# Side-chain choices in a minibinder against a BolA/IbaG protein

Target, a bacterial BolA/IbaG family iron-sulfur metabolism protein: MTPEQVKLRIQEKLGPGTEAEIIDLTGTMDHYQAIIISPSFEGKMMMEQHRMVMGTLQAEIDSGEVHALTMRTFSPDQYKKYIGG

Starting design, an 83-residue minibinder: SLQRANAYNNRLLDILEEVVKGGITREKLIEGFRIFAELRKEVKEIPESLPQAKADAKYVMKNSRDIIKVLVIYYIAAVRASQ

Computed backbone of the complex, before any changes:
């Protein structure tokens, strides 16, 4: 998948207000770095947030098309604290 | 503990972000391996009697291992480009 395809899938599955920045780390379109900000993460711990993102791409993770997805996940409030200090 | 394992993984993410922006160095690769070794110790200390914490820690360890693999890929590419 291209980074744009990954971004659109995450935004579509996690719902309105979801922002994602996806980088193809190796140029092979199977190792990604992601920063994902979503209202759907509110009140959820990091491990659940990560499971939600992996769930949007489960078929591709299972097939090996998405080989590695290294991510940071934030609710909008968490992200504001992260960048604002 | 799982909390410390997560903290180590976040430090590895910081290194990866620096590398993506500014390139790999030998020092960044060595620091990555040192952090990974500490993360492994934290994961091993989680008792089998806490199966959810152990499963979550294994997920964190897999993510950290994937980061290390990418750092190695970047380092090998940088060494080859300098030859």
């Amino acid at each position: 998948m291209t980074p744009e395809q990954v971004k659109l899938r995450i935004q579509e599955k996690l719902g309105p207000g979801t922002e994602a920045e996806i980088i193809d780390l190796t140029g092979t379109m199977d190792h990604y770095q992601a920063i994902i900000i979503s209202p759907s993460f509110e009140g959820k711990m990091m491990m659940e947030q990560h499971r939600m993102v992996m769930g949007t791409l489960q078929a591709e993770i299972d097939s090996g098309e998405v080989h590695a997805l290294t991510m940071r996940t934030f609710s909008p409030d968490q992200y504001k604290k992260y960048i604002g200090g | 503990s799982l909390q410390r394992a997560n903290a180590y993984n976040n430090r590895l993410l910081d290194i990866l972000e620096e590398v993506v922006k500014g390139g790999i160095t030998r020092e960044k690769l060595i620091e990555g391996f040192r952090i990974f070794a500490e993360l492994r110790k934290e994961v091993k200390e989680i008792p089998e009697s806490l199966p959810q914490a152990k499963a979550d820690a294994k997920y964190v360890m897999k993510n950290s291992r994937d980061i290390i693999k990418v750092l190695v890929i970047y380092y090998i590419a940088a060494v080859r480009a300098s030859q």

The site on the target spans a helix bearing Met46, Met47, His50, Arg51 and Met54, strands bearing Gln33 and Ala68 through Arg72, and loops bearing Leu25, Thr26 and His67. The binder faces it with helices 1 and 3.

Every structure and binding change here is a computed prediction, not a measurement. Each design mutates the current lead, meaning the best binder so far, and is compared with it.

## The target's loop, arginines and helical face

If we introduce I73L, where the binder's helix 3 only grazes target Thr26, should we expect an improvement?

No, expect no meaningful change, so the starting design remains the current lead. Leucine brushes Thr26 just as lightly, suggesting that either aliphatic shape fits.

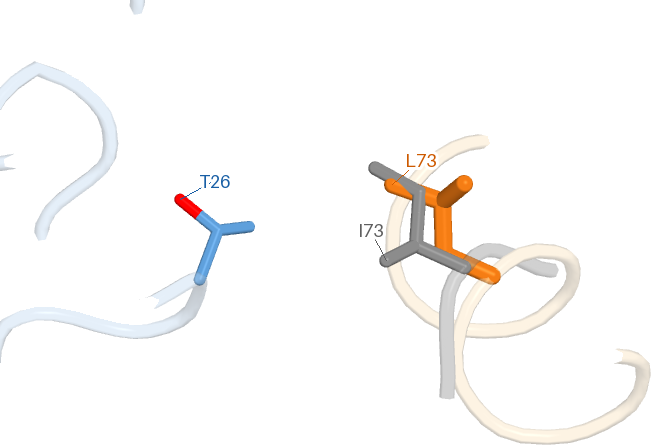
I73L beside target Thr26, with the old side chain gray, the new one orange and target residues blue. Throughout, dashed lines are the polar contacts of just the one model drawn; only those that persist from model to model count as bonds in the text.

Binder Asp14, on helix 1, forms a salt bridge with target Arg72. Can you tell whether D14Q improves affinity?

Predicted affinity drops, and the variant cannot be placed reliably on the target. Glutamine is polar but neutral, so the lost charge pairing is the likely cause.

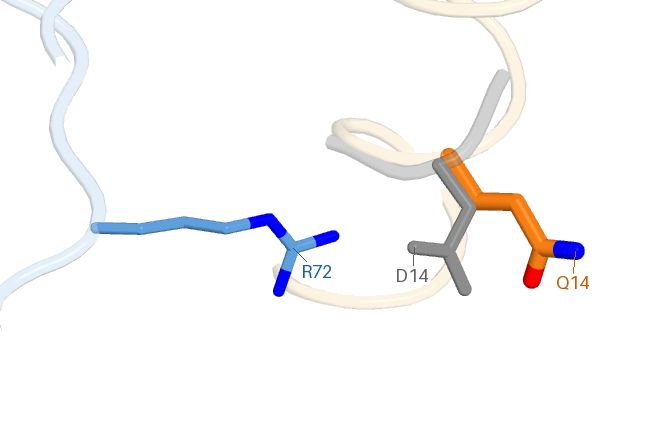
D14Q beside target Arg72.

Is N10Y+D14G+Y59Q an upgrade or a downgrade? Binder Asp14 pairs with target Arg72, which Asn10 grazes. On helix 3, Tyr59 lies against target Met47, His50 and Met54 and hydrogen-bonds to His50.

A large predicted downgrade, with no dependable pose. The missing salt bridge, a helix-loosening glycine and the loss of a broad ring could all contribute.

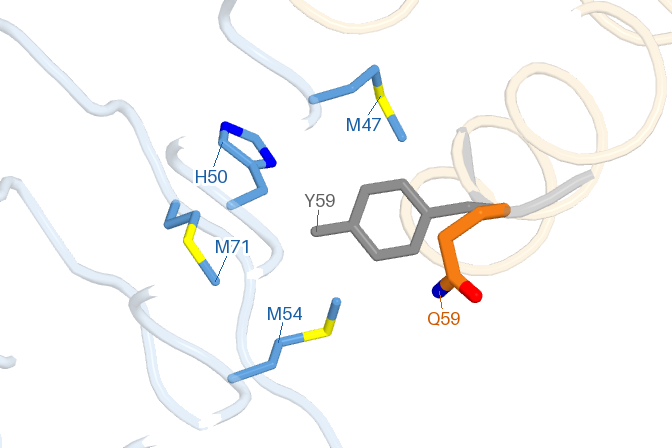
Y59Q laid onto the earlier design's pose, near target Met47, His50 and Met54.

Assume Y74F is introduced on helix 3, where the tyrosine hydrogen-bonds to the backbone of target Leu25. Is binding predicted to drop?

Yes, it is predicted to drop. The pose is uncertain, but phenylalanine lacks only the hydroxyl, which points to that hydrogen bond as useful.

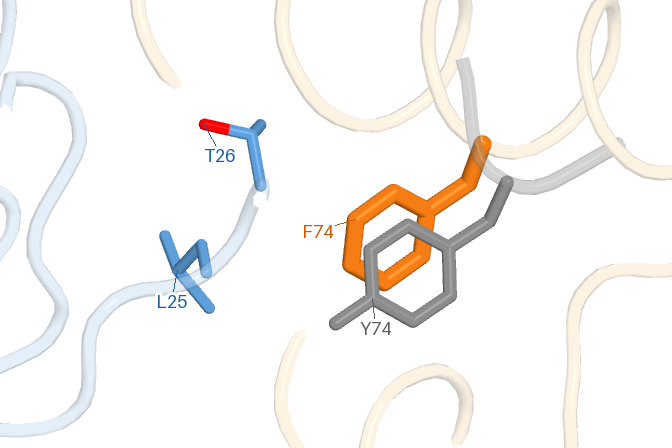
Y74F beside target Leu25 and Thr26.

Should we expect I73N to boost binding, given the isoleucine's light contact with target Thr26?

No, expect a steep decline, with no trustworthy placement. So faint a contact does not explain this. Since leucine is tolerated, asparagine's polarity or its poor fit to a helix may be responsible.

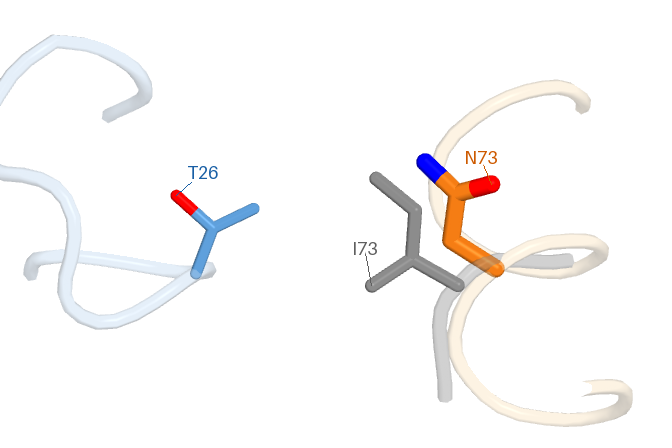
I73N beside target Thr26.

Does Y59M favor or disfavor binding? It replaces the ring that covers target Met47, His50 and Met54 and the hydroxyl bonded to His50.

It is predicted to do neither, and the current lead stays. Methionine touches all three plus target Arg51, without the hydrogen bond. Binder Val60 and Lys62 now meet target Met47 and Met54 respectively, while binder Leu16 shifts from target Leu25 and Gln33 to Thr70. Flexible nonpolar packing seems to make up for the lost bond.

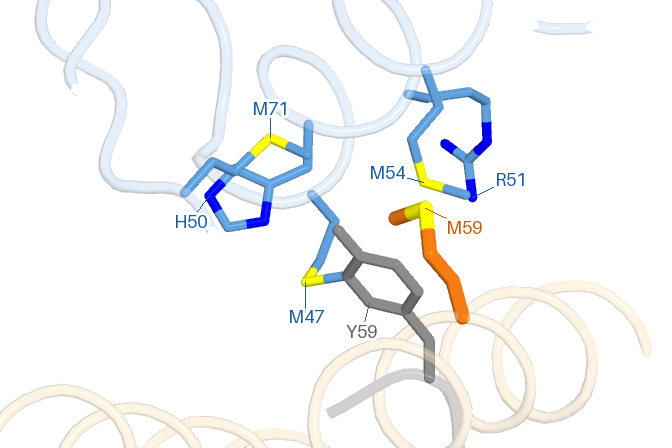
Y59M among target Met47, His50, Arg51 and Met54.

Binder Asn6 rests on target Met46, Asp14 pairs with target Arg72, and Ile67 lies against target Thr70. If we introduce N6F+D14Q+I67S, should the binder improve?

No, expect a decline, and the pose is unresolved. D14Q alone already does harm, so this says little about the other two mutations.

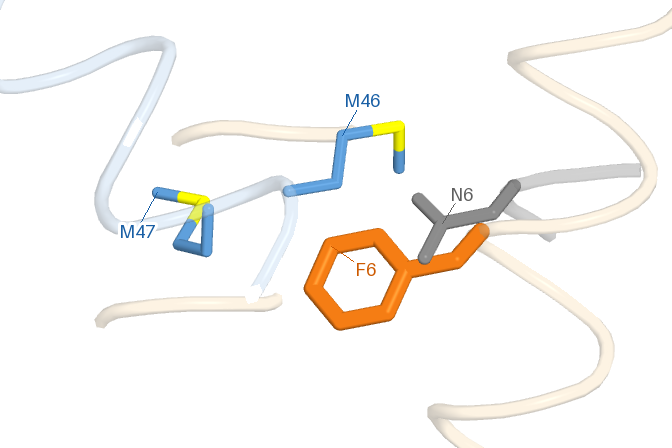
N6F beside target Met46 and Met47.

Glu17, on binder helix 1, also forms a salt bridge with target Arg72. Would you say E17G improves affinity?

No, computed affinity drops, leaving no reliable pose. Glycine removes the charge and tends to destabilize helices, and either effect could matter.

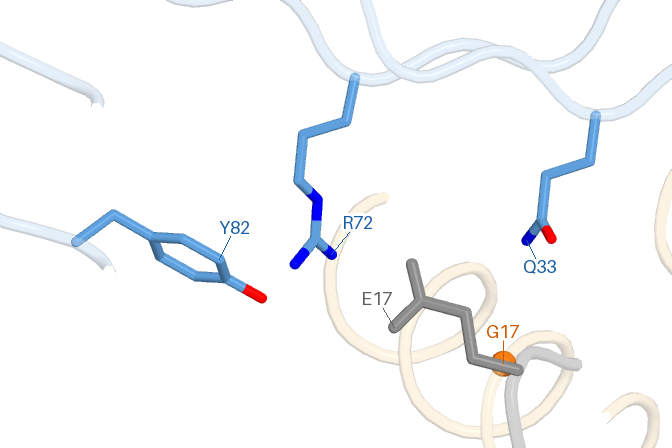
E17G near target Gln33, Arg72 and Tyr82.

Asp56, on binder helix 3, sits against target Met47 and forms a salt bridge with Arg51. Is D56V an upgrade or a downgrade?

A severe downgrade in the prediction, with the binder's position left uncertain. Valine might suit the methionine, but it cannot pair with the arginine, which is probably the greater need.

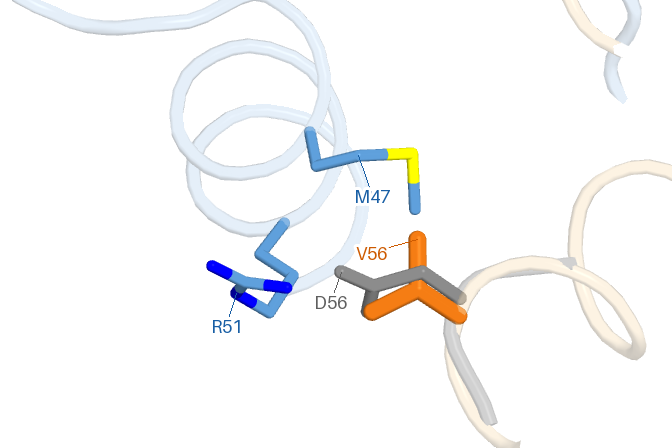
D56V laid onto the earlier design's pose, beside target Met47 and Arg51.

## Where the target's strands meet the loop

Assume L16Q is introduced on helix 1, where the leucine contacts target Leu25 and Gln33. Is binding predicted to drop?

No, it is predicted to rise sharply, and this design becomes the current lead. Gln16 still touches Leu25 and hydrogen-bonds to target Gln33 and Thr70. Elsewhere, binder Val60 meets target Met47, and binder Lys62 bonds to the backbone of target His67. The amide probably satisfies polar strand residues that leucine can only cover.

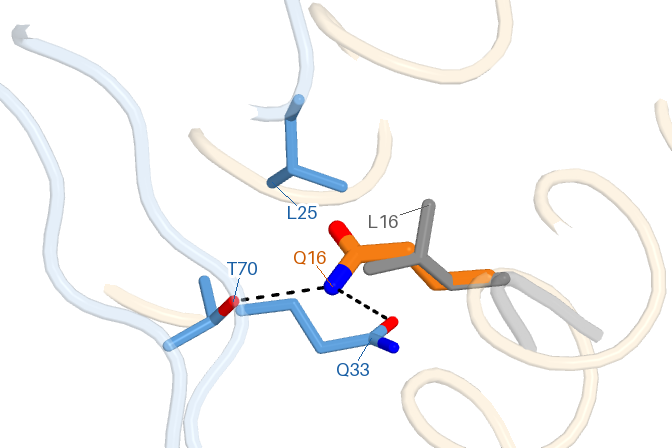
L16Q among target Leu25, Gln33 and Thr70.

Should we expect a boost from N10D+V20D+V70N? Binder Asn10 now makes a backbone hydrogen bond with target Arg72. Binder Val20 skims target Ile23, Leu25 and Gln33, and binder Val70 leans on that same leucine.

No, expect a large decline, without a credible pose. Replacing both valines with polar residues plausibly spoils the nonpolar surroundings of Leu25, though no single mutation can be blamed.

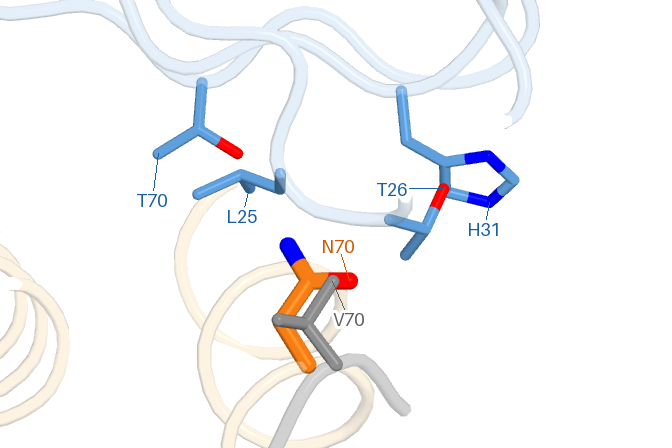
V70N near target Leu25, Thr26, His31 and Thr70.

Can you tell whether Q16R+Q52K+D56E improves affinity? Binder Gln16 bonds to target Gln33 and Thr70, while Asp56 pairs with target Arg51 and Gln52 just reaches it.

Predicted affinity falls a long way, and the new contacts are uncertain. Arginine may not fit the amide's place, lysine may repel Arg51, and glutamate may hold its charge too far out. These possibilities cannot be separated here.

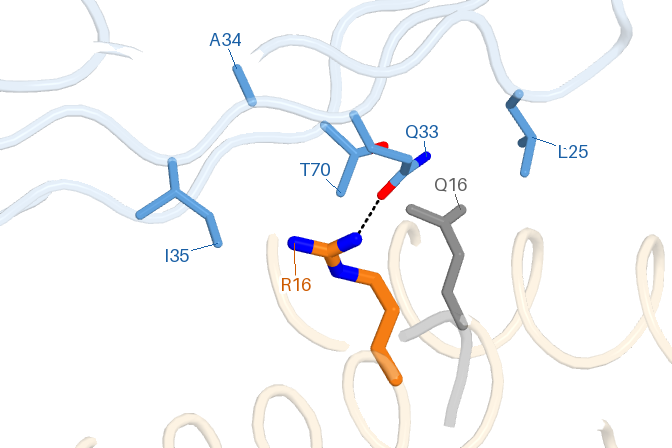
Q16R near target Leu25, Gln33, Ile35 and Thr70.

## The target's methionines and strand backbone

If we introduce N6I near the start of helix 1, where the asparagine rests on target Met46, should we expect an improvement?

Yes, improvement is expected, and N6I joins L16Q in the current lead. Ile6 contacts both target Met46 and Met47, whose nonpolar side chains probably prefer a hydrocarbon neighbor to an amide.

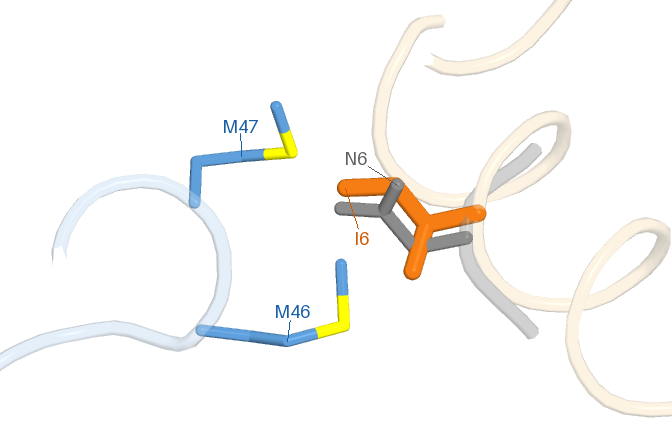
N6I beside target Met46 and Met47.

Binder Leu13 lies across target Thr70 and Arg72, Lys62 bonds to the backbone of target His67, and Asp66 touches target Ala68. Would you say L13N+K62Q+D66N improves affinity?

No, modelled affinity drops steeply. Asn13 retains Arg72 and bonds to the backbone of target Met71, Asn66 retains Ala68, and Gln62 has no lasting partner. Despite some new packing elsewhere, binder Gln16 loses target Leu25 and its bond to Gln33, and binder Tyr59 loses its bond to target His50. Together, these losses appear to outweigh the gains.

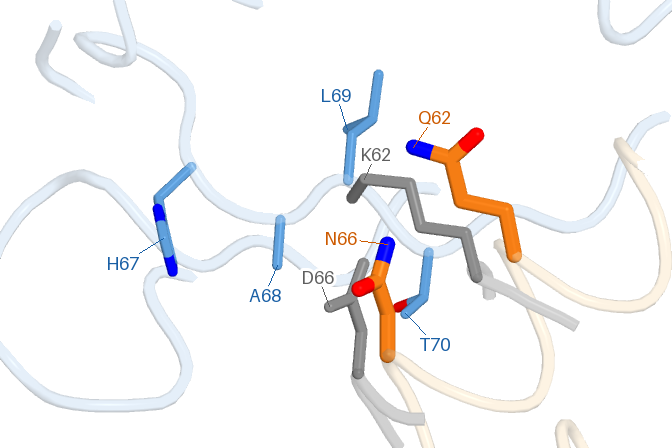
D66N and K62Q near target His67, Ala68, Leu69 and Thr70.

Is N10E+N63Q+K69E an upgrade or a downgrade? All three binder residues make only glancing contacts: Asn10 with target Met46 and Arg72, Asn63 with target Leu69 and Thr70, and Lys69 with target His67.

A predicted upgrade, so all three enter the current lead. Gln63 hydrogen-bonds to the backbone of target Leu69, and binder Ile73 settles against target Thr26, while both glutamates remain peripheral. Glutamine's extra reach from helix 3 is a plausible reason, but the added negative charge may also help.

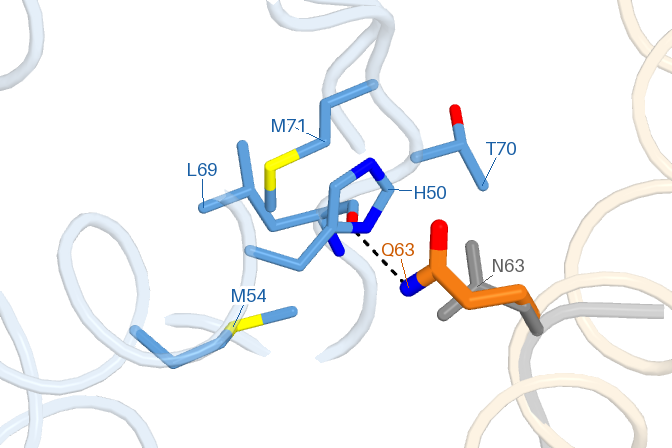
N63Q near target His50, Leu69, Thr70 and Met71.

Assume I6Y replaces the isoleucine lying against target Met46 and Met47. Is binding predicted to drop?

Yes, a drop is predicted. Tyrosine keeps both methionines, but binder Leu13 parts from target Thr70 and binder Val60 from target Met47. Binder Gln63 trades its backbone bond for contact with Thr70. The bulkier ring may nudge the helices out of position.

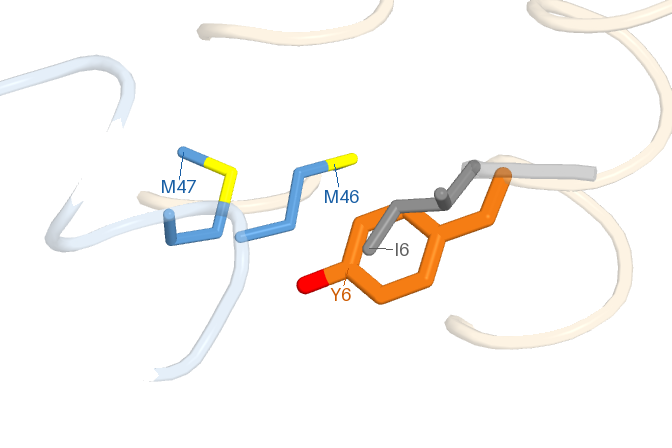
I6Y beside target Met46 and Met47.

Should we expect P51S+Y59F+M61E to boost binding? Binder Pro51 and Met61 have no persistent target contacts, while Tyr59 covers target Met47, His50 and Met54 and bonds to His50.

No, expect a decline. Phe59 keeps the packing without the hydrogen bond, Ser51 and Glu61 find no steady partners, and binder Gln63 loses its bond to target Leu69. The missing hydroxyl may matter, but methionine does without it in the starting design, so indirect effects of the other mutations remain possible.

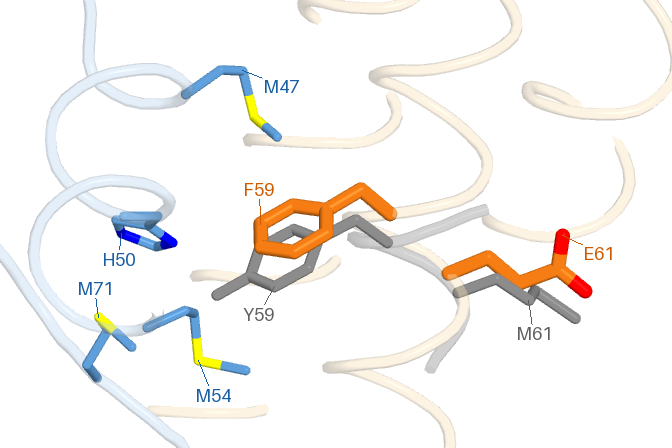
Y59F and M61E with target Met47, His50 and Met54.

## Around target Leu25 and Thr26

Does Q16E+Q63M+V70F favor or disfavor binding? Binder Gln16 bonds to target Gln33 and Thr70, Gln63 bonds to the backbone of target Leu69, and Val70 touches target Leu25.

It is predicted to disfavor binding. Glu16 keeps those hydrogen bonds and Phe70 keeps Leu25, but Met63 gives up the backbone bond to lie against target His50 and Thr70. Binder Leu13 and Val60 also lose target Thr70 and Met47 respectively. The lost bond, a partly buried charge or the larger ring could each be responsible.

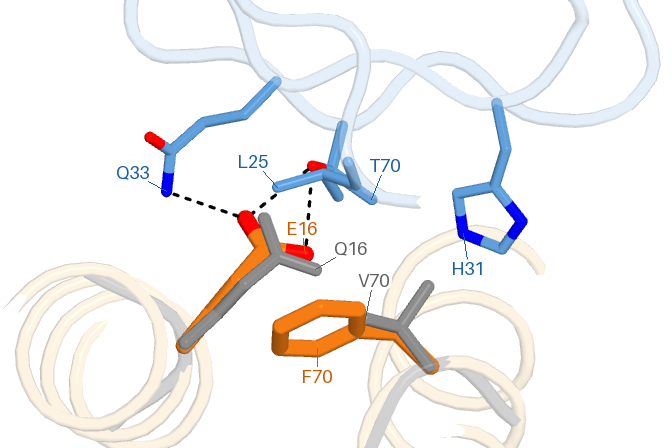
Q16E and V70F with target Leu25, His31, Gln33 and Thr70.

Binder Glu69 brushes target His31 and His67, Ile73 rests on target Thr26, and Tyr74 bonds to the backbone of target Leu25. If we introduce E69R+I73H+Y74R, should the binder improve?

No, expect a decline. His73 and Arg74 preserve their loop contacts, while Arg69 makes no stable contact. Binder Val20 gains target Ile23, but binder Tyr59 loses target Met54. These modest shifts do not clearly explain the result; added positive charge or lost nonpolar surface may contribute.

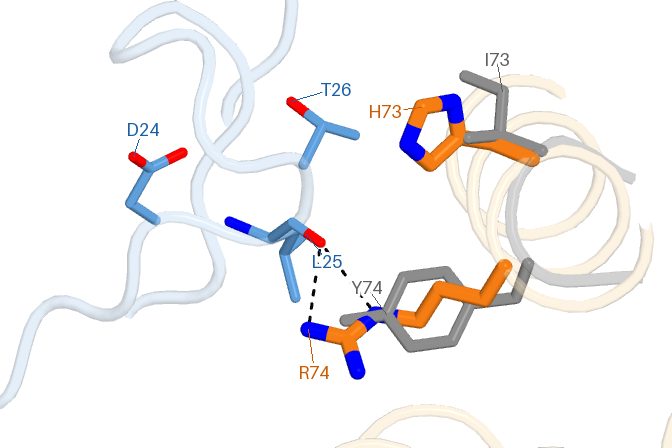
Y74R and I73H beside target Asp24, Leu25 and Thr26.

## The whole interface

The best design overall carries N6I+N10E+L16Q+N63Q+K69E and is predicted to bind far better than the start.

Its sequence: SLQRAIAYNERLLDIQEEVVKGGITREKLIEGFRIFAELRKEVKEIPESLPQAKADAKYVMKQSRDIIEVLVIYYIAAVRASQ

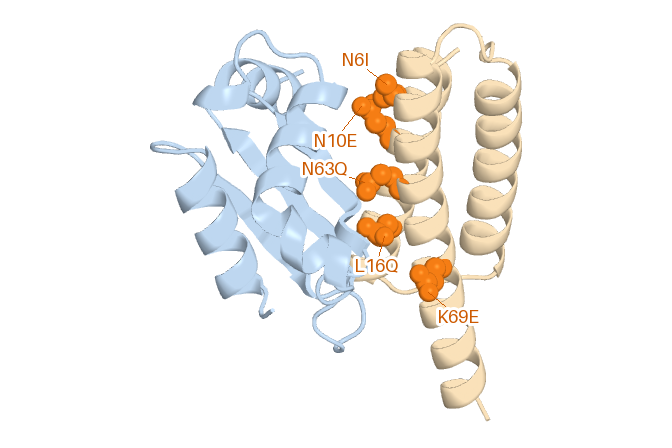
The final complex, with the target pale blue, the binder pale orange and side chains that differ from the start as orange spheres.

Against the target's strands, the predictions favor hydrogen-bonding side chains with enough reach. Binder Gln16, partnering target Gln33 and Thr70, has the clearest support. Gln63 bonds to the strand backbone, although its predicted benefit is seen only together with Glu10 and Glu69. Facing the target's arginines they favor acids: binder Asp14 and Glu17 for Arg72, and Asp56 for Arg51.

Against the target's methionines, they favor isoleucine over asparagine or tyrosine at binder position 6, and broad packing at 59, where methionine matches tyrosine in the starting design. At the loop they favor an aliphatic residue at 73 and the hydroxyl of Tyr74. Keeping binder positions 13, 20 and 70 nonpolar also looks prudent, on the weaker evidence of combined mutations.

The predictions argue against removing the paired acids, placing asparagine at 73 or crowding position 6 with tyrosine, and, more tentatively, against adding positive charge along the binding face.